# Side-chain substitutions in a minibinder against mouse mitochondrial thioredoxin

The target was mitochondrial thioredoxin from Mus musculus.

Target sequence: TTFNVQDGPDFQDRVVNSETPVVVDFHAQWCGPCKILGPRLEKMVAKQHGKVVMAKVDIDDHTDLAIEYEVSAVPTVLAIKNGDVVDKFVGIKDEDQLEAFLKKLIG

Starting binder: DSFPERMVDFIKILRKEGIMSDEIFNTYLLSLKNPDPDDTDDEKAKRFKKLARIFLYIQSKKLKGDPRFAEYYKMLDEL

Computed backbone of the complex, before any changes:
């Protein structure tokens, strides 16, 4: 499942308080590499059959979230489990790298 | 020089002075060389400068009292 974060309460409810691990894709509409990573990550998340959820955060709409989580480049992906950031990468990853990232998160 | 070229020169300074990690530098570089064709040049520059300003803010909080940040903000604004 993939969704776009609407506001701070939405992020709190659907990411921080999620019972399922969440990968958070910080992106921007002007970011060419984001258009490659986003669909690729979404595809890899779909293969996990609900064991992980993907949240998309547009940094131009959510500057406060970018600052809070110290996201200063796009794309940036955070792995959040039980409300804690447990992993992070910046930039584009290929399918093998994303698979490893997700398996590590899921356990 | 074009905006992307001026921005590359700026982030090279930040990397050389230990402000920007190689990881962040390479991500900025990739975006500058692979822009979304649907956005206008002026809007791309504005939004990229906004991201870079967030970067400087975050770094300035980690390196409190570093006098270089006043000049970095000025350089960024003049791009």
């Amino acid at each position: 499942t993939t969704f776009n974060v609407q506001d701070g309460p939405d992020f709190q409810d659907r990411v921080v308080n999620s019972e399922t691990p969440v990968v958070v894709d910080f992106h921007a509409q002007w970011c060419g590499p984001c258009k490659i990573l986003g669909p690729r990550l979404e595809k890899m998340v779909a293969k996990q059959h609900g064991k992980v959820v993907m949240a998309k955060v547009d940094i131009d709409d959510h500057t406060d979230l970018a600052i809070e989580y110290e996201v200063s480049a796009v794309p940036t992906v955070l792995a959040i489990k039980n409300g804690d950031v447990v992993d992070k990468f910046v930039g584009i990853k290929d399918e093998d790298q994303l698979e490893a990232f997700l398996k590590k998160l899921i356990g | 020089d074009s905006f992307p070229e001026r921005m590359v020169d700026f982030i090279k300074i930040l990397r050389k002075e230990g402000i920007m990690s190689d990881e962040i530098f390479n991500t900025y570089l990739l975006s500058l060389k692979n822009p979304d064709p649907d956005d206008t040049d002026d809007e791309k520059a504005k939004r990229f400068k906004k991201l870079a300003r967030i970067f400087l803010y975050i770094q300035s909080k980690k390196l409190k009292g570093d006098p270089r940040f006043a000049e970095y903000y000025k350089m960024l604004d003049e791009l």

All structures and binding effects here were predicted by computation, and none was measured experimentally.

## The helical face and the loop beside target W30

The first mutant combined L30Q in binder helix 2 with L51F and Y57F in helix 3, and computed binding fell sharply. Originally, L30 had rested against target P33 and I92, L51 against target W30, S72 and A73, and Y57 against target I67. The mutant could not be placed reliably, and no single substitution could be blamed. The starting design remained the incumbent, the best design so far.

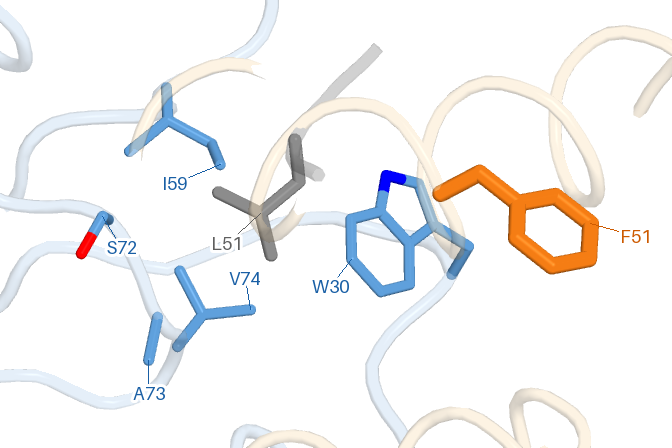
L51F overlaid on the earlier pose, with the old side chain gray, the new one orange, and target W30, I59, S72, A73 and V74 blue. Throughout, dashed lines are the polar contacts of just the one model drawn; the discussion ignores those that don't recur across predictions.

E23D, in helix 2, left predicted binding about the same and was not kept. The shorter acid only grazed target V90, where glutamate had made fuller contact, suggesting that this contact contributed little.

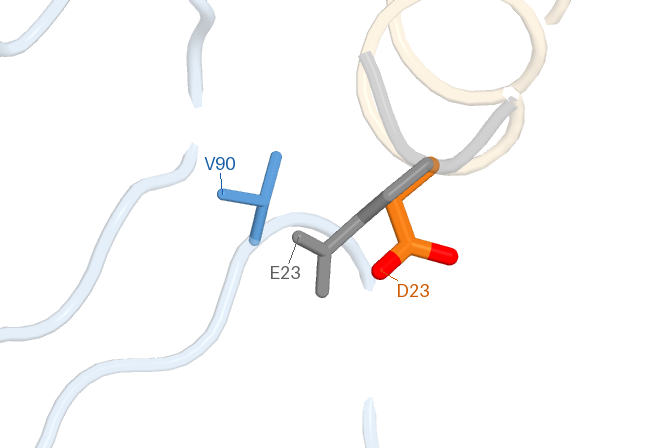
E23D beside target V90.

The loop substitution D36H, with R47K and Y57S in helix 3, made no appreciable difference to computed binding. Salt bridges from binder positions 36, 47 and 62 to target K35, D60 and E70 disappeared, and S57 did not reach target I67. New contacts from binder K50 to target T63 and binder I54 to target I67 may have compensated. The incumbent stayed.

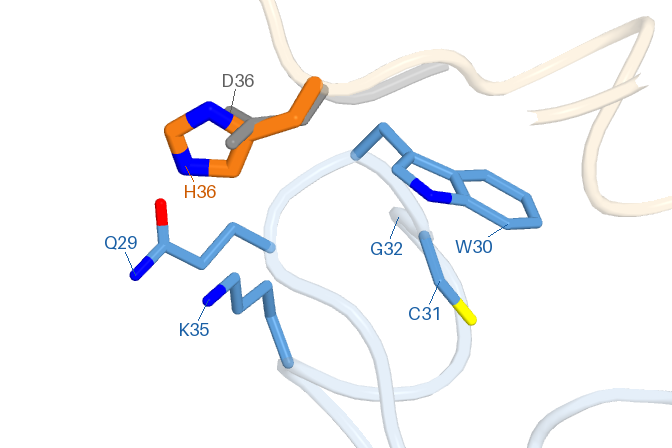
D36H near target W30, G32 and K35.

With L51E in helix 3, the modelled interface deteriorated severely, and the mutant was dropped. No dependable bound arrangement emerged. Leucine had nestled among target W30, S72 and A73, where a carboxylate would probably have shed water without gaining a charged partner.

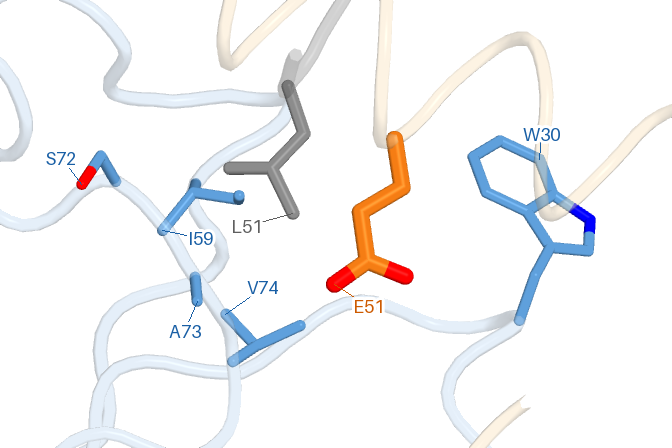
L51E among target W30, I59, S72, A73 and V74.

K44F, also in helix 3, was predicted to bind better and became the incumbent. Lysine had made no lasting target contact, whereas phenylalanine lay against target W30. The ring probably helped by covering more of the tryptophan's broad nonpolar surface.

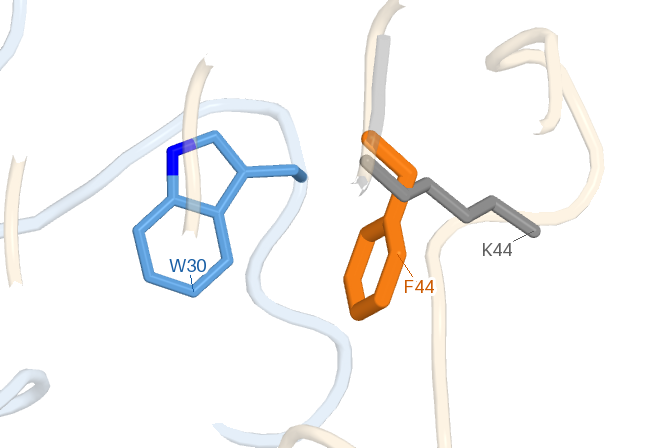
K44F beside target W30.

## Around target V90 and D60

T27M, in helix 2, lowered computed binding and was discarded. Threonine had touched target A73 and V90. Methionine met V90 and G91 instead, while binder L30 lost target I92. The longer side chain may have nudged the helix out of position.

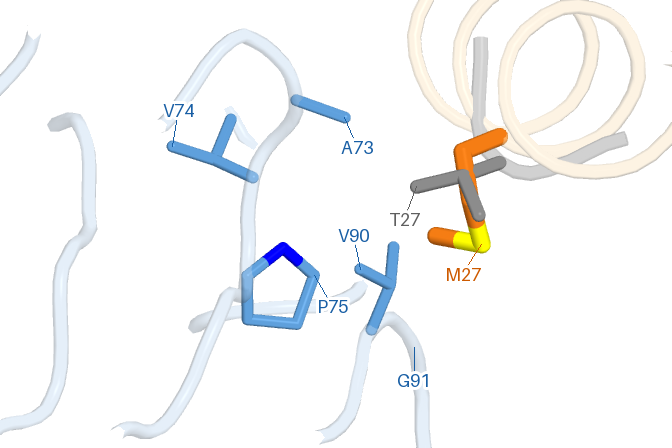
T27M near target A73, V90 and G91.

K50R, in helix 3, was predicted to bind about as well as the incumbent and did not replace it. Arginine preserved lysine's hydrogen bond to the backbone of target D60, adding packing and a salt bridge with that residue. Surface ion pairs compete with water, which might explain the lack of benefit.

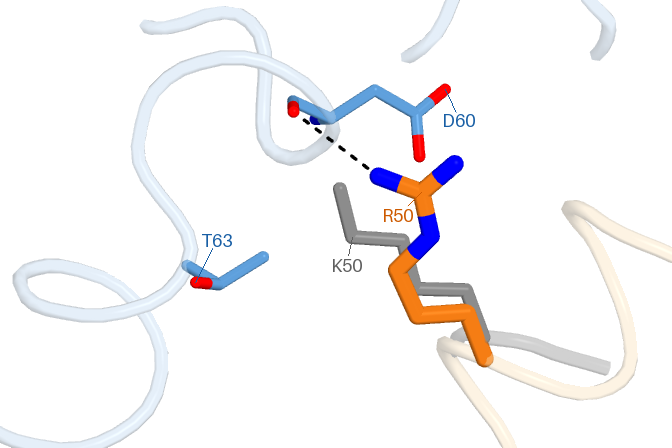
K50R beside target D60 and T63.

Back in helix 2, T27Y drove computed binding far down and was not retained. Tyrosine hydrogen-bonded to the backbone of target V90 and reached G91, but left A73. Binder E23, I24 and L30 also lost their respective contacts with target V90, A73 and I92. As with methionine, bulk here seemed to disturb the neighbours, at a cost the new hydrogen bond did not repay.

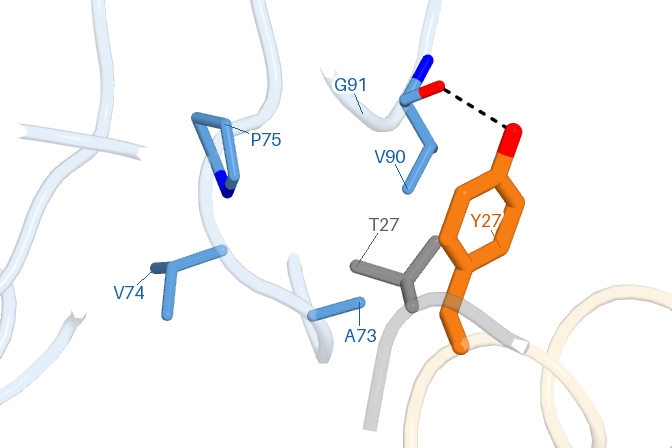
T27Y near target A73, V90 and G91.

## The surface from target P33 to A73

The modelled interface improved with S31V in helix 2, which was carried forward. Serine had only brushed target W30, C31, P33 and V74. Valine settled against W30, C31 and P33, and binder N34 gained contact with that proline too. A compact hydrophobic group apparently filled this largely nonpolar spot better than a hydroxyl.

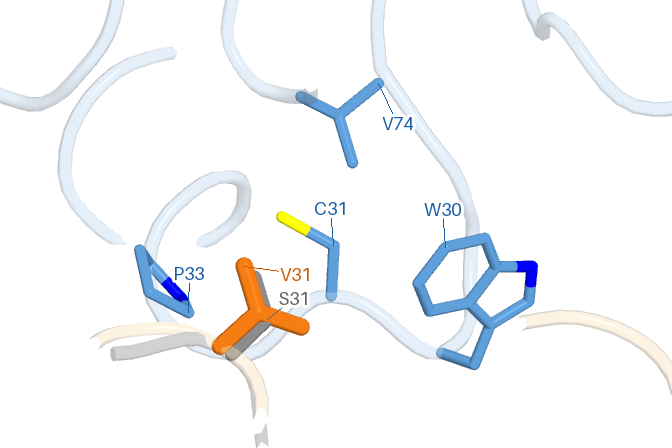
S31V among target W30, C31, P33 and V74.

A mutant carrying I24S in helix 2, D36E in the loop and L51F in helix 3 was predicted to bind worse and was set aside. S24 gave up isoleucine's contacts with target A73 and V90. E36 lacked the backbone hydrogen bond to target W30 and the salt bridge to target K35, and binder N34 lost its hold on target G32 and P33. F51 kept leucine's partners and added target V74, so the contacts pointed toward the other two substitutions, although neither was tested alone.

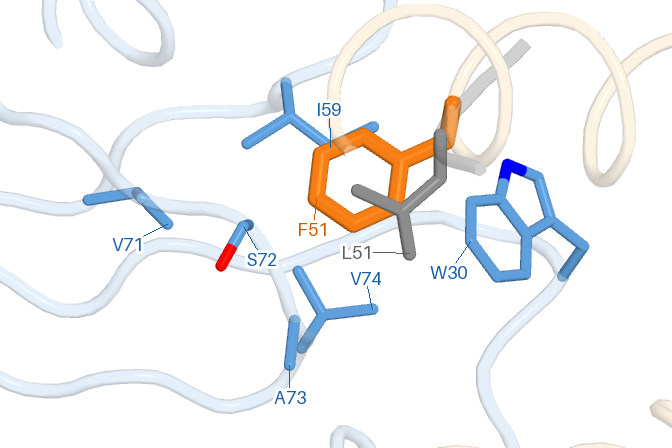
L51F among target W30, I59, S72, A73 and V74.

Combining E23F in helix 2 with R47P and F48M in helix 3 reduced computed binding drastically, leaving the incumbent in place. E23 had touched target V90, R47 and F48 had flanked target W30, and R47 had paired with target D60. The mutant had no trustworthy placement. Proline may have disrupted the helix, since it lacks a backbone amide hydrogen, but its effect was not isolated.

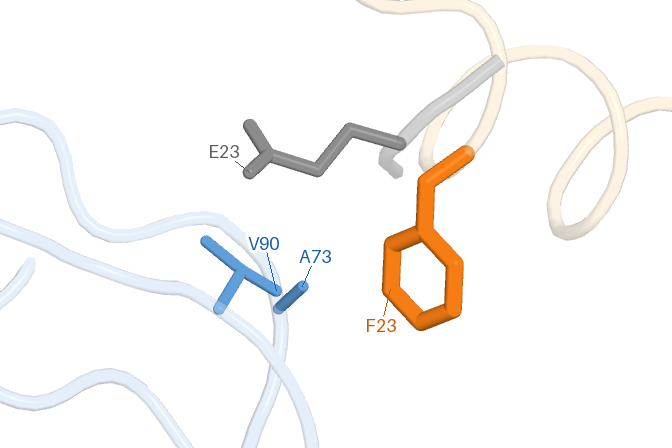
E23F near target A73 and V90.

Y28N, in helix 2, had little effect on predicted binding and was not adopted. Tyrosine's hydrogen bond to the backbone of target S72 vanished, and the helix loosened its contact with target A73. Other contacts formed, including a hydrogen bond from binder E23 to the backbone of target V90, and perhaps offset the loss.

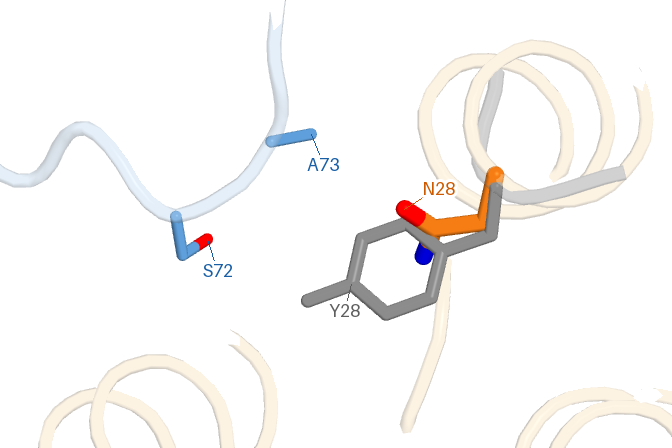
Y28N beside target S72 and A73.

Computed binding held level with T27N, N34Y and F48M, so the incumbent stood. In helix 2, N27 left target A73 but stayed against V90 and hydrogen-bonded to the backbone of target V74, consistent with room for a small residue. In the loop, Y34 lost target P33 but kept the backbone hydrogen bond to G32. In helix 3, M48 still touched target W30.

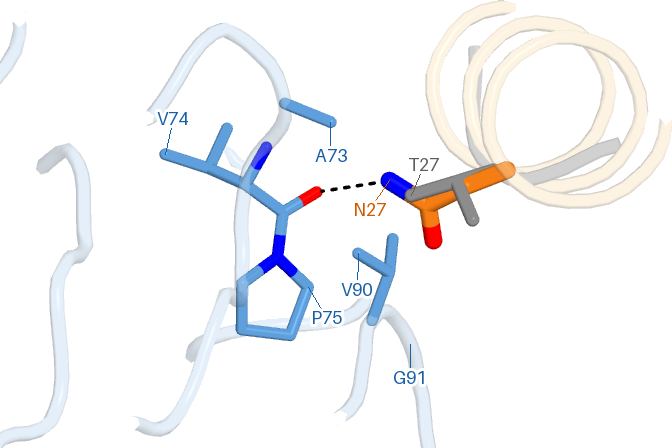
T27N near target A73, V74 and V90.

## Target W30 and the edges of the interface

The loop substitutions D36S and D39F, together with R47K in helix 3, raised computed binding, and all three entered the incumbent. D39 had scarcely reached target W30, whereas F39 lay against both Q29 and W30. S36 kept the backbone hydrogen bond to that tryptophan, and K47 stayed against it. The salt bridges to target K35 and D60 were lost, as was binder K50's hydrogen bond to D60. Added aromatic packing was a plausible cause of the gain, though no mutant isolated it.

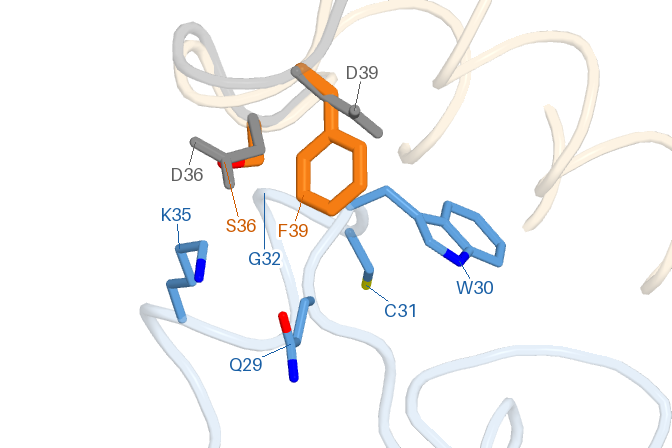
D36S and D39F near target Q29, W30 and K35.

With Y28W and the reversions S36D and F44K, the modelled interface deteriorated, and none was kept. W28 retained the hydrogen bond to target S72 but lost A73, while D36 restored the salt bridge to target K35. K44 no longer engaged target W30, and binder L51 slipped away from target W30 and A73. The decline agreed with the earlier benefit of F44, although the other substitutions could have contributed.

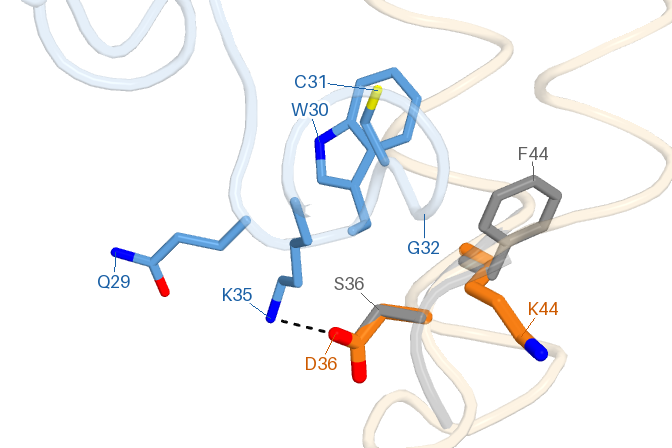
S36D and F44K near target W30 and K35.

L30E in helix 2, with F55S and Y57F in helix 3, left computed binding essentially unchanged, and the incumbent remained. E30 lost target I92 and only skimmed P33, while S55 and F57 maintained the contacts with target S72 and I67. The contacts did not explain why losing the leucine was tolerated.

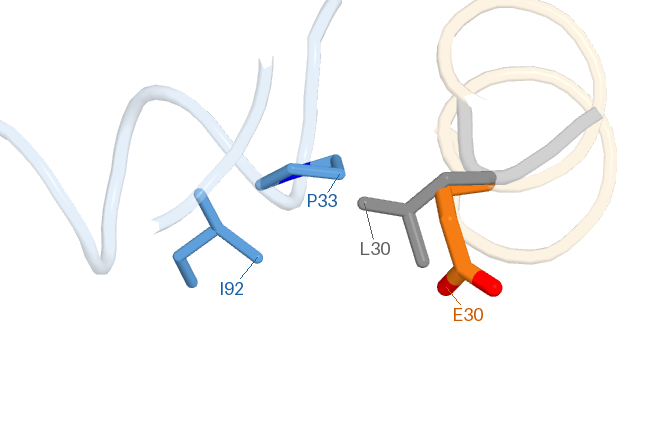
L30E beside target P33 and I92.

The mutant with loop substitutions I19V and N34Y, plus A52G in helix 3, was predicted to bind much like the incumbent and was not taken forward. Positions 19 and 52 had no persistent target contact before or after. Y34 again lost target P33 but held the hydrogen bond to G32, which ran between backbones and so did not require asparagine's side chain.

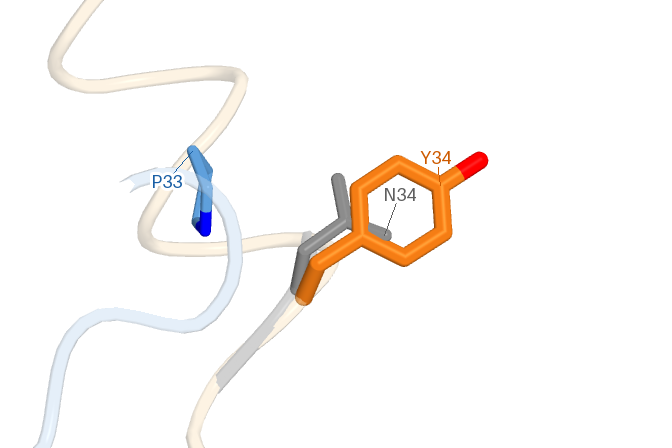
N34Y beside target P33.

F44I, K50H and Y57F, all in helix 3, produced a modelled interface of similar quality and were not kept. I44 still covered target W30, suggesting that an aliphatic side chain could stand in for the ring. H50 met target T63, which lysine had only grazed, and F57 kept target I67 without tyrosine's hydroxyl.

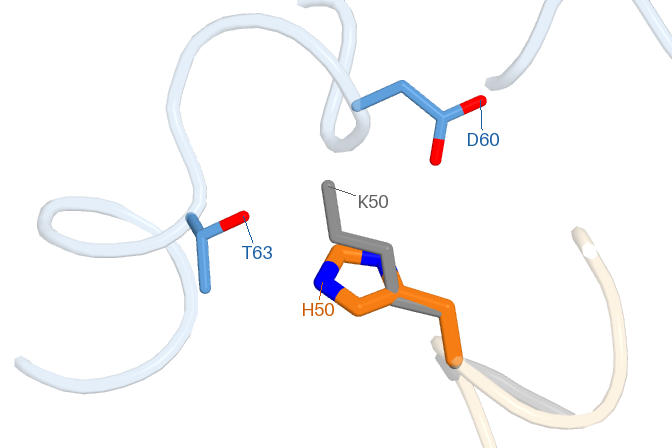
K50H near target D60 and T63.

## The interface as a whole

The best design carried S31V, D36S, D39F, K44F and R47K. It was predicted to bind far better than the start, with a confidently modelled interface.

Final binder: DSFPERMVDFIKILRKEGIMSDEIFNTYLLVLKNPSPDFTDDEFAKKFKKLARIFLYIQSKKLKGDPRFAEYYKMLDEL

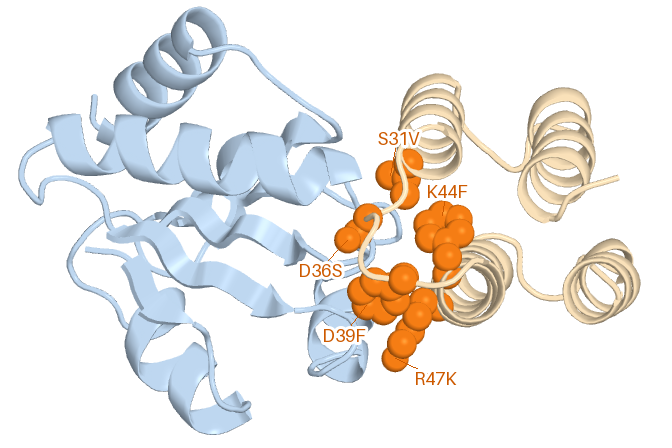
The final complex, with the target pale blue, the binder pale orange and side chains that differ from the start as orange spheres.

Above all, the predictions favored nonpolar coverage of target W30, which binder positions 31, 36, 39, 44, 47, 48 and 51 surrounded. Single substitutions supported valine at 31, phenylalanine at 44 and leucine over an acid at 51. Combined mutants suggested phenylalanine at 39 and tolerated isoleucine at 44 or methionine at 48.

The favored designs also kept backbone hydrogen bonds from binder positions 34 and 36 to target G32 and W30. Near target A73 and V90, they had a hydrophobic residue at binder position 24 and a small one at 27. Binder positions 28, 50 and 57 were more permissive, and the salt bridges to target K35 and D60 appeared dispensable.

The predictions argued against a negative charge at binder position 51, long or bulky side chains at 27 and, less directly, proline at 47 within helix 3.